# Tuning an antibody Fv against the YjbR protein

The target is a YjbR protein from the Bacteroidota/Chlorobiota group: MITIEAFRTLALALPEATEEPHFEKISFRIKKKIFATIDEKKNLGVFKFNEIDQSVFCASSELIFYPIPNKWGKQGWTFVDLARVPTEMFEDALSISYNTVAPKKR

The starting binder is an antibody Fv: VH: QVQLVQSGAEVKKPGASVKVSCKASGYDIALALVHWVRQAPGQGLEWMGYIDLAEGEAKYNEKFRGKATMTSDTSASTAYMELSSLRSDDTAVYYCARNLQFDGYFDYWGQGTTVTVSS VL: DIVMTQSPSTLSASVGDRVTITCKASQDIGLFLAWYQQKPGKAPKLLISDAKTLASGVPSRFSGSGSGTEFTLTISSLQPDDFATYFCQQDLYLPFTFGQGTKLEIK

The predicted pose of the binder on its target:
């Protein structure tokens, strides 16, 4: 289980992360690109994964992680149930989503 | 102002085809999808599929695979749906509707296009 | 495919009545349910998203409740403008599916 406040705290602790609205959702961004959103009404987060990571998270979690049912799901956007997700799994998923979106420096 | 404006009513004979249009305006088409929903006379609503106006990719409800072909003109912000080999049970109102990124519900709908297939 | 079953199919009520319409999903859809109002000859209009969230401009006499497999739409005090057909829709799994509709008739 992850609270909205914990989600916000963990997301904003990531390097250069900012918070902005995205329609009626809360979004977290790195260099203007969304790496996570919160839908407070559904108690759902959204992360972006590559194809392999999305498959792994969705296969190992019974309706905890599942692809958005449209083109965004095919692009790697994935729902996370904030009431069901274990804290350690959430933290891993958040970090992976951030690294998927963040520009690579080196 | 968000608008979805559809082409006018069509009357066709069995075996013909029809192409319905839906022009989107007032929003960033890259952040939404356009869906097609049909309603036969006196019946409920039935999801047919969606098209991405920005990229032109379509996803079909398997029930309508081979019957419906969804295409787009990105520069005109217009979705098209062509129905082929029309039969009398294709008589319906066809709606376009949009959903915003990360939602699945339809916040704006076109006015509908009535397609009548008569022998 | 997820089957959405509405009840009743037709409902007659008077102005001022409290009206409840039920929608059942054949499997757990969490809060991924929307309600639409459709008047004769018009497109559907979004009333409620996310099972419980009122859409912009919708009067507060409309409310939604439920989660999982059972959902309700309530009109707390029926007005003449509420004469319409109401549909529920699940938006979690493709294909998206609608309930068969509830026609609300004003006595």
């Amino acid at each position: 289980m992850i609270t909205i406040e914990a989600f916000r705290t963990l997301a904003l602790a990531l390097p250069e992360a900012t918070e902005e609205p995205h329609f009626e959702k809360i979004s977290f961004r790195i260099k203007k690109k969304i790496f996570a959103t919160i839908d407070e009404k559904k108690n759902l987060g959204v992360f972006k994964f590559n194809e392999i990571d999305q498959s792994v998270f969705c296969a190992s979690s019974e309706l905890i992680f599942y692809p958005i049912p449209n083109k965004w799901g095919k692009q790697g956007w994935t729902f996370v149930d904030l009431a069901r997700v274990p804290t350690e799994m959430f933290e891993d998923a958040l970090s992976i989503s951030y690294n998927t979106v963040a520009p690579k420096k080196r | 102002q968000v608008q979805l404006v559809q082409s006018g009513a069509e009357v066709k004979k069995p075996g013909a085809s029809v192409k319905v249009s839906c022009k989107a305006s007032g929003y960033d088409i890259a952040l939404a999808l356009v869906h097609w929903v049909r309603q036969a006379p006196g019946q409920g609503l039935e999801w047919m599929g969606y098209i991405d106006l920005a990229e032109g990719e379509a996803k079909y409800n398997e029930k309508f695979r081979g019957k419906a072909t969804m295409t787009s003109d990105t520069s005109a912000s217009t979705a098209y749906m062509e129905l082929s080999s029309l039969r009398s049970d294709d008589t319906a109102v066809y709606y376009c509707a949009r959903n915003l990124q990360f939602d699945g519900y339809f916040d704006y709908w076109g006015q509908g296009t009535t397609v009548t297939v008569s022998s | 495919d997820i089957v959405m079953t509405q009840s009743p199919s037709t409902l007659s009520a008077s102005v001022g009545d409290r009206v409840t319409i039920t929608c059942k999903a054949s499997q757990d859809i969490g809060l991924f349910l929307a309600w639409y109002q459709q008047k004769p000859g018009k497109a559907p209009k979004l009333l409620i998203s996310d099972a419980k969230t009122l859409a912009s401009g919708v009067p507060s006499r409309f409310s939604g409740s439920g989660s999982g497999t059972e959902f309700t739409l309530t009109i707390s005090s029926l007005q003449p403008d509420d004469f319409a057909t109401y549909f529920c829709q699940q938006d979690l799994y493709l294909p998206f599916t609608f309930g068969q509709g509830t026609k609300l008739e004003i006595k």

Binder residues carry the prefix VH or VL, and all others belong to the target. Numbering runs sequentially along each chain and follows no antibody scheme.

At the center of the site, VH Phe102 of CDR-H3 nestles among His22, Thr37, Val46, Ile68, Trp72 and Trp77. Around this largely nonpolar patch lie basic residues, including Lys25, Lys42 and Lys71, which pair with acidic side chains on the binder.

Every structure and outcome here is computed, and none is measured in a laboratory. Each variant is built on, and compared with, the best design so far, called the template.

## 1. VL Phe32Tyr

With VL Phe32Tyr, the binder is predicted to be a far looser partner. The original CDR-L1 phenylalanine lies against Lys42, Leu44 and Phe79. An added hydroxyl may be hard to accommodate there, but the variant yields no reliable bound structure to test that idea. The template stands.

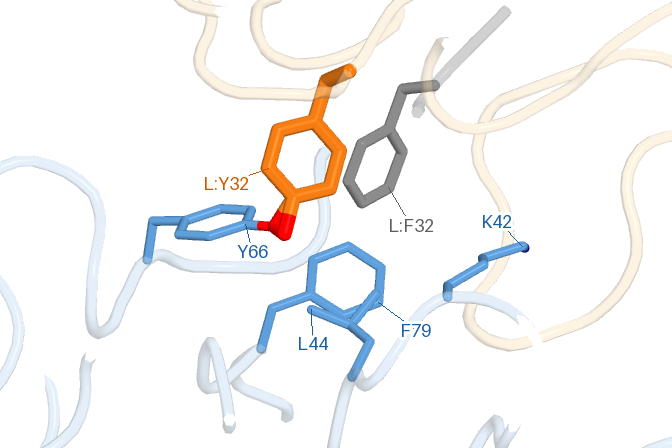
VL Phe32Tyr, with the old side chain gray, the new one orange, and target Lys42, Leu44, Tyr66 and Phe79 blue. Each close-up shows one of several predicted models, with close polar atoms joined by dashes; the description keeps to bonds found in a majority of the models.

## 2. VL Leu31Phe

VL Leu31Phe is a probable impairment to modelled binding. The leucine rests on Lys42, whereas the phenylalanine meets Leu44. Lys42 loses its packing with VL Phe32 too, although it gains a salt bridge to VH Asp103 and a hydrogen bond to VH Tyr105. The larger ring may disturb CDR-L1 packing more than these bonds repay, and it is dropped.

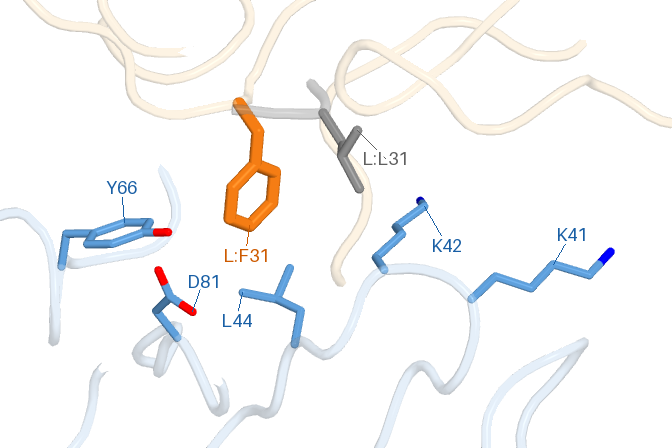
VL Leu31Phe beside target Lys41, Lys42, Leu44, Tyr66 and Asp81.

## 3. VH Leu100Pro, VH Gln101Glu, VL Thr53Asn

Under VH Leu100Pro, VH Gln101Glu and VL Thr53Asn, predicted affinity goes down. The proline gives up the leucine's contact with Phe23 and only grazes Trp72. The glutamate preserves the glutamine's hydrogen bond to His22 and packing on Trp72, while VL position 53 shifts from Lys41 to Lys42. Losing Phe23 is a plausible cost, but the swaps are not separated. None is kept.

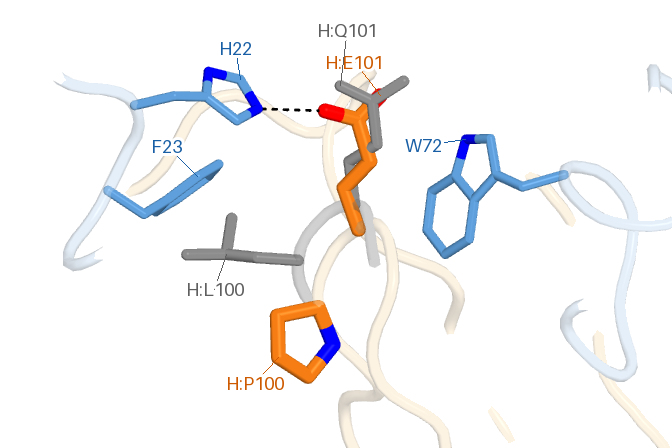
VH Gln101Glu and VH Leu100Pro with target His22, Phe23 and Trp72.

## 4. VH Ile29Phe, VH Leu31Asp

For VH Ile29Phe with VH Leu31Asp, the computed effect on binding is neutral. Neither side chain at VH position 29 makes lasting contact with the target, and the aspartate lies against Phe23 as the leucine does. These CDR-H1 swaps add nothing evident, so the template stays.

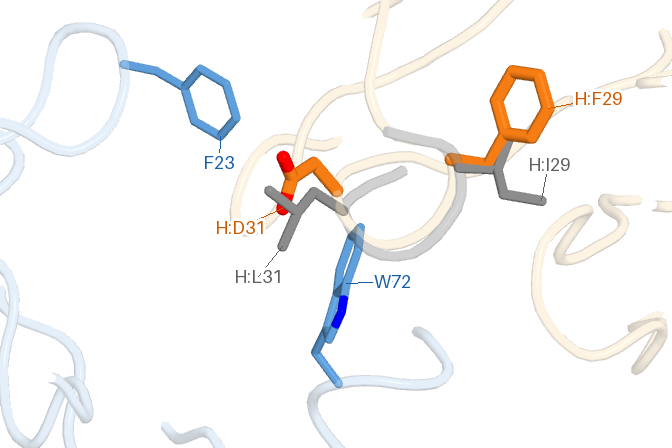
VH Leu31Asp and VH Ile29Phe with target Phe23 and Trp72.

## 5. VH Asp103Leu

Under VH Asp103Leu, modelled binding is worse. This CDR-H3 aspartate forms a salt bridge with Lys25 but also sits near the like charge of Asp39. Leucine removes both interactions and simply leans on Lys25. The attraction apparently outweighs the repulsion, and the aspartate remains.

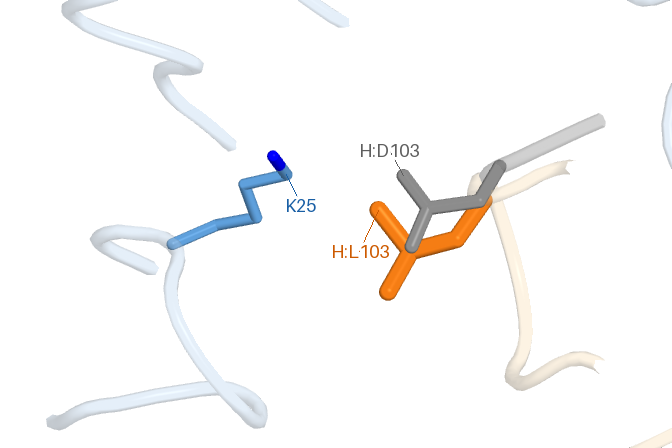
VH Asp103Leu beside target Lys25.

## 6. VH Tyr50Gln, VH Leu100Val, VH Gln101Leu

Together, VH Tyr50Gln, VH Leu100Val and VH Gln101Leu greatly weaken predicted binding. The CDR-H2 tyrosine covers Asn70 and hydrogen bonds to the Lys71 backbone, whereas glutamine scarcely reaches either. The valine still meets Phe23. VH Leu101 touches His22 and Trp72 but can hydrogen bond to His22 only through its backbone.

Elsewhere, VH Phe102 loses His22, VL Leu31 loses Lys42 and VL Phe32 loses Leu44. The damage cannot be assigned to one swap, and all are discarded.

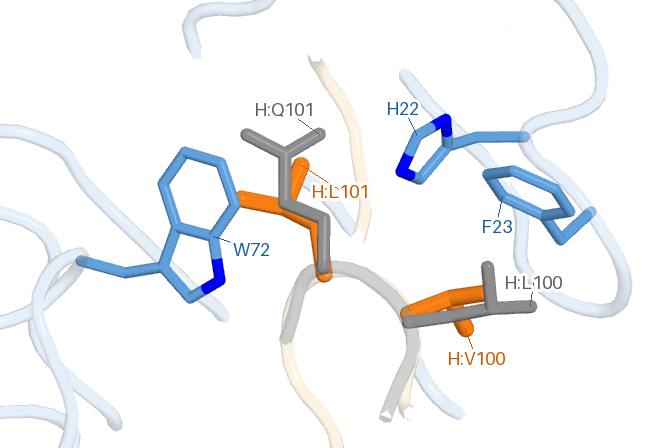
VH Gln101Leu and VH Leu100Val with target His22, Phe23 and Trp72.

## 7. VH Leu33Tyr, VH Gln101Ile

Engineering in VH Leu33Tyr and VH Gln101Ile is expected to give the target a much looser partner. VH Leu33 fits against Asn70, Lys71 and Trp72, where tyrosine may be too large, and isoleucine cannot reproduce the glutamine's side-chain bond to His22. Both explanations are tentative because the variant cannot be placed on the target with confidence. The template is unchanged.

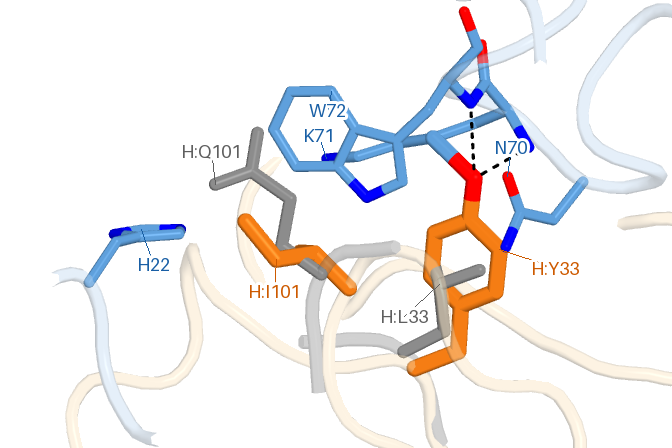
VH Leu33Tyr and VH Gln101Ile with target His22, Asn70, Lys71 and Trp72.

## 8. VH Ala32Ser, VL Thr53Ser

VH Ala32Ser with VL Thr53Ser is a probable improvement in computed binding. Before and after, VH position 32 brushes Trp72 and VL position 53, in CDR-L2, rests on Lys41. The contacts therefore explain neither the gain nor which swap supplies it. Both serines enter the template.

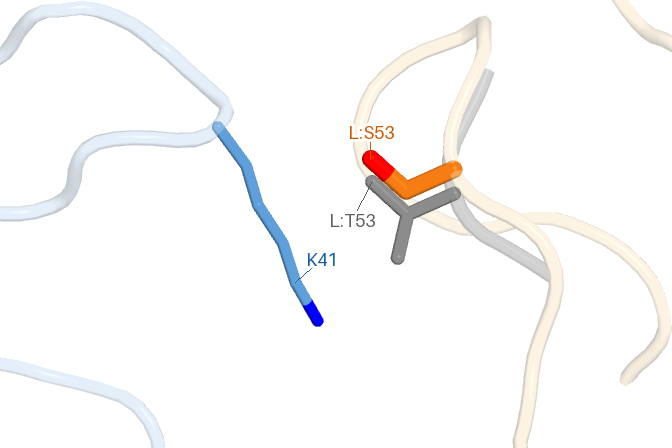
VL Thr53Ser beside target Lys41.

## 9. VH Gly104Leu

Under VH Gly104Leu, predicted affinity goes up. The CDR-H3 glycine has no stable contact with the target, but leucine reaches Pro69 and Phe79. Covering these nonpolar rings probably drives the gain, even though VL Leu31 and VL Phe32 lose their packing on Lys42. VL Asp50 is also no longer close to Asp39, which may ease repulsion. The leucine is carried forward.

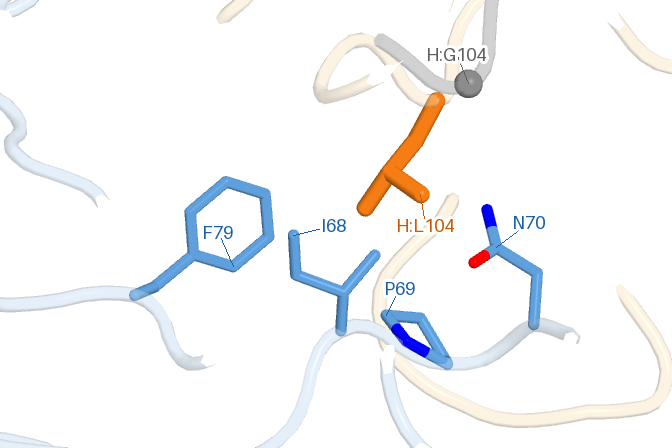
VH Gly104Leu with target Ile68, Pro69, Asn70 and Phe79.

## 10. VH Leu31Asp, VH Asp103Asn, VL Asp91Glu

For VH Leu31Asp, VH Asp103Asn and VL Asp91Glu, the binding prediction is strongly unfavorable. In the current template, VH Asp103 forms salt bridges with Lys25 and Lys42. Asparagine trades them for hydrogen bonds to Glu24 and Lys25.

VH Asp31 touches His22 as well as Phe23, VL position 91 still only skims Pro69, and VH Glu55 gains a salt bridge to Lys71. Losing the charge at VH position 103 likely contributes, as in variant 5, though the other swaps may share the blame. None is retained.

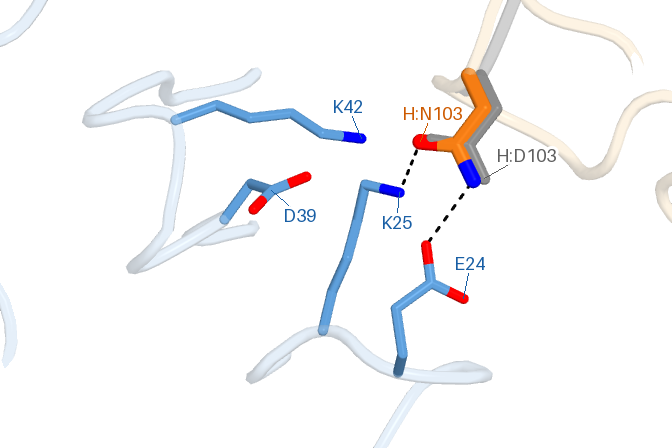
VH Asp103Asn with target Glu24, Lys25, Asp39 and Lys42.

## 11. VH Leu31Asp, VL Ser53Thr

Under VH Leu31Asp and VL Ser53Thr, modelled binding is worse. The aspartate again adds His22 to the Phe23 contact, and threonine presses on Lys41 and Lys42, which the serine now only brushes. Added contact does not account for a loss. Variants 4 and 8 hint that serine is preferable at VL position 53, but that swap is never tested alone. The template holds.

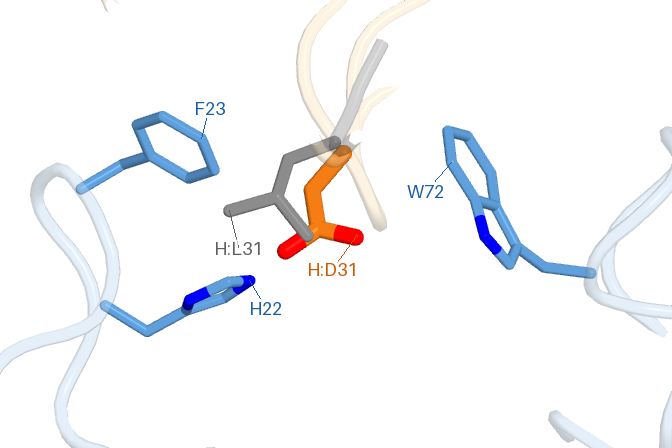
VH Leu31Asp with target His22, Phe23 and Trp72.

## 12. VH Asp52Phe, VL Phe32Ile, VL Asp91Tyr

Combining VH Asp52Phe, VL Phe32Ile and VL Asp91Tyr sharply weakens computed binding. The new CDR-H2 phenylalanine still lies along Lys71 but forfeits the salt bridge. VL position 32 exchanges Phe79 for Tyr66, and VL position 91 remains at the fringe of Pro69.

VH Asp103 also loses its bridge to Lys42. New contacts, including VH Leu104 with Ile68 and VL Ser49 with Lys42, do not compensate. Broken charge pairs are a reasonable suspect, though no swap is isolated, and the set is dropped.

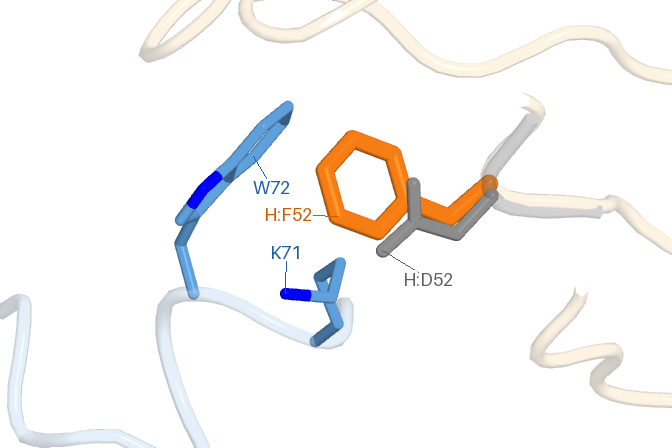
VH Asp52Phe with target Lys71 and Trp72.

## 13. VH Asn99Glu

With VH Asn99Glu, the binder is predicted to be about as tight a partner as before. The CDR-H3 asparagine hardly reaches Asn70 and Trp72, while the longer glutamate hydrogen bonds to Asn70. VH Gln101 gains packing on His22 and a backbone bond to Lys25, but VH Asp103 exchanges its Lys42 salt bridge for a backbone hydrogen bond. These changes may cancel, and the template stays.

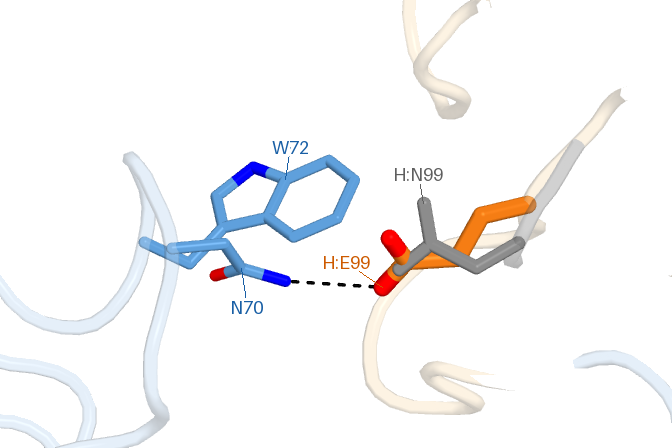
VH Asn99Glu with target Asn70 and Trp72.

## 14. VL Leu94Ile

VL Leu94Ile is a probable wash for modelled binding. Both isomers make only glancing contact with Pro69 from CDR-L3, so moving the branch point presumably changes little. The leucine remains.

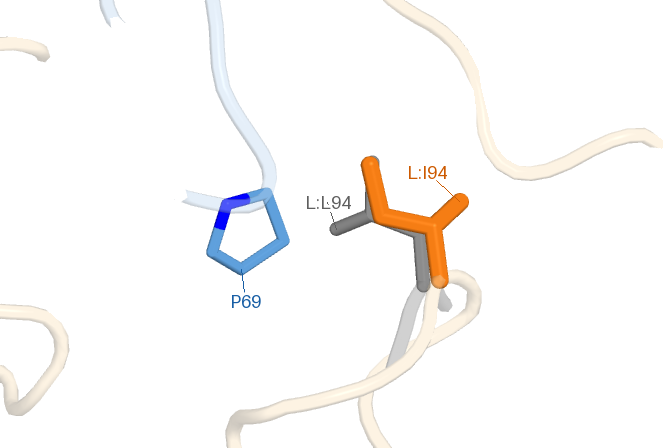
VL Leu94Ile beside target Pro69.

## 15. VL Tyr93Val

Under VL Tyr93Val, predicted affinity holds steady. The CDR-L3 tyrosine just grazes Leu63, and valine makes no persistent contact. VL Leu31 and VL Ser53 regain packing on Lys42 and Lys41 respectively, while VL Asp50 nears Asp39 and VH Asp103 loses its Lys42 bridge. The ring seems dispensable, but without a gain the swap is not adopted.

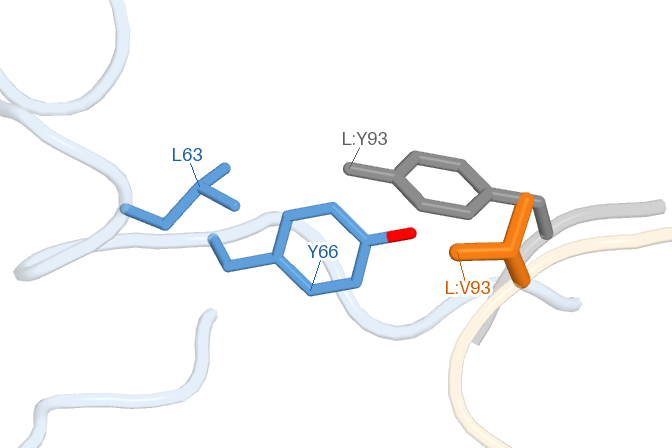
VL Tyr93Val with target Leu63 and Tyr66.

## 16. VH Gln101Met

For VH Gln101Met, the computed effect on binding is strongly unfavorable. Methionine is similar in length to glutamine and keeps the Trp72 packing, but the hydrogen bond to His22 disappears. This single swap suggests that the bond matters greatly. That reading fits the large losses in variants 6 and 7, and the smaller loss in variant 3, where glutamate preserves it. The glutamine stays.

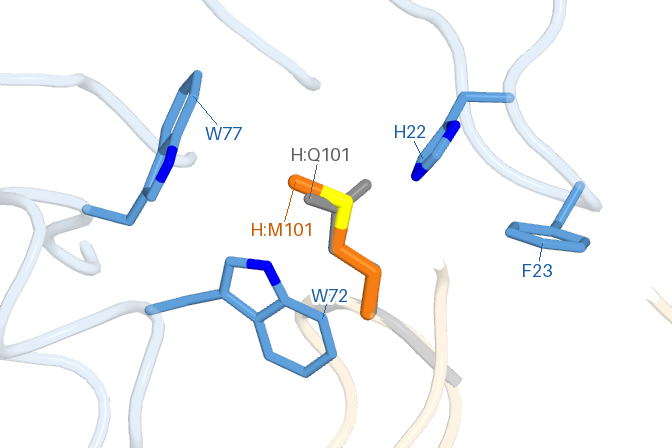
VH Gln101Met with target His22, Phe23, Trp72 and Trp77.

## 17. VH Asn99Glu, VL Gly30Arg, VL Ala55Gln

Under VH Asn99Glu, VL Gly30Arg and VL Ala55Gln, predicted binding is better. Where the CDR-L1 glycine has no lasting contact, arginine hydrogen bonds to the backbones of Glu62 and Leu63, lies against Leu63 and forms a salt bridge with Asp81, despite nearby Arg84. VL Gln55 just reaches Lys41, which the alanine does not.

VH Glu99 bonds to Asn70 with much the same CDR-H3 adjustments as in variant 13, and VH Glu55 pairs with Lys71. Since VH Asn99Glu alone is neutral, the arginine is a plausible source of the gain, but only the combination is tested. All three swaps are kept.

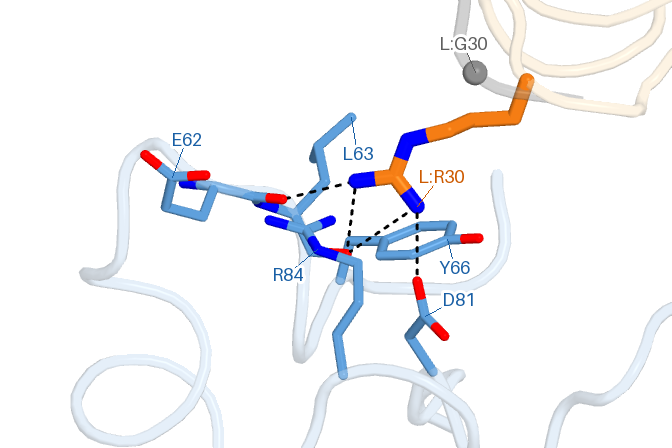
VL Gly30Arg with target Glu62, Leu63, Tyr66, Asp81 and Arg84.

## The resulting design

Variant 17 is the best overall, with a confidently modelled interface and far better predicted binding than the starting Fv. It carries VH Ala32Ser, VH Asn99Glu, VH Gly104Leu, VL Gly30Arg, VL Thr53Ser and VL Ala55Gln.

Its sequence is: VH: QVQLVQSGAEVKKPGASVKVSCKASGYDIALSLVHWVRQAPGQGLEWMGYIDLAEGEAKYNEKFRGKATMTSDTSASTAYMELSSLRSDDTAVYYCARELQFDLYFDYWGQGTTVTVSS VL: DIVMTQSPSTLSASVGDRVTITCKASQDIRLFLAWYQQKPGKAPKLLISDAKSLQSGVPSRFSGSGSGTEFTLTISSLQPDDFATYFCQQDLYLPFTFGQGTKLEIK

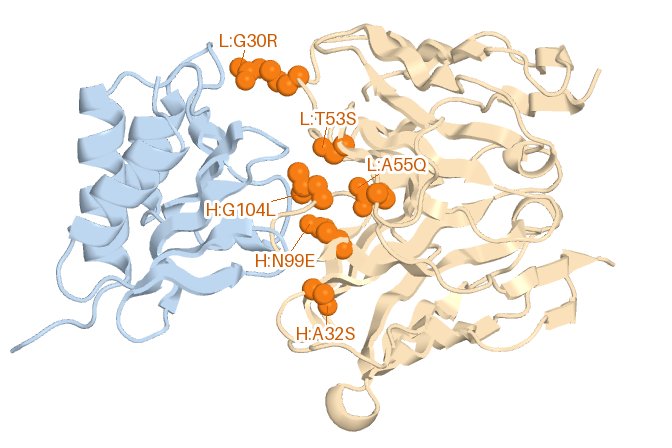
The final complex, with the target pale blue, the binder pale orange and the side chains that differ from the start as orange spheres.

## What this target wants from a binder

The predictions favor a CDR-H3 that combines nonpolar bulk with well-placed polar groups. VH Phe102, never varied here, occupies the central patch, and leucine at VH 104 extends the packing to Pro69 and Phe79. VH 101 calls for a side chain that hydrogen bonds to His22, such as glutamine, and VH 103 for a negative charge facing Lys25.

Around this core, the favored designs keep VH Leu100 on Phe23, VL Phe32 on Phe79, and VH Leu33, VH Tyr50 and VH Asp52 along the stretch from Asn70 to Trp72. Arginine at VL 30, reaching Asp81, and serines at VH 32 and VL 53 belong to improved combinations. Most of these outer preferences rest on grouped swaps and are less certain. VL 93 and VL 94 tolerate the replacements tried.

The predictions argue against nonpolar side chains at VH 101, loss of charge at VH 103, phenylalanine at VL 31 and tyrosine at VL 32. They favor preserving the existing polar pairs and adding contact from positions, such as the glycines at VH 104 and VL 30, that leave nearby target surface unused.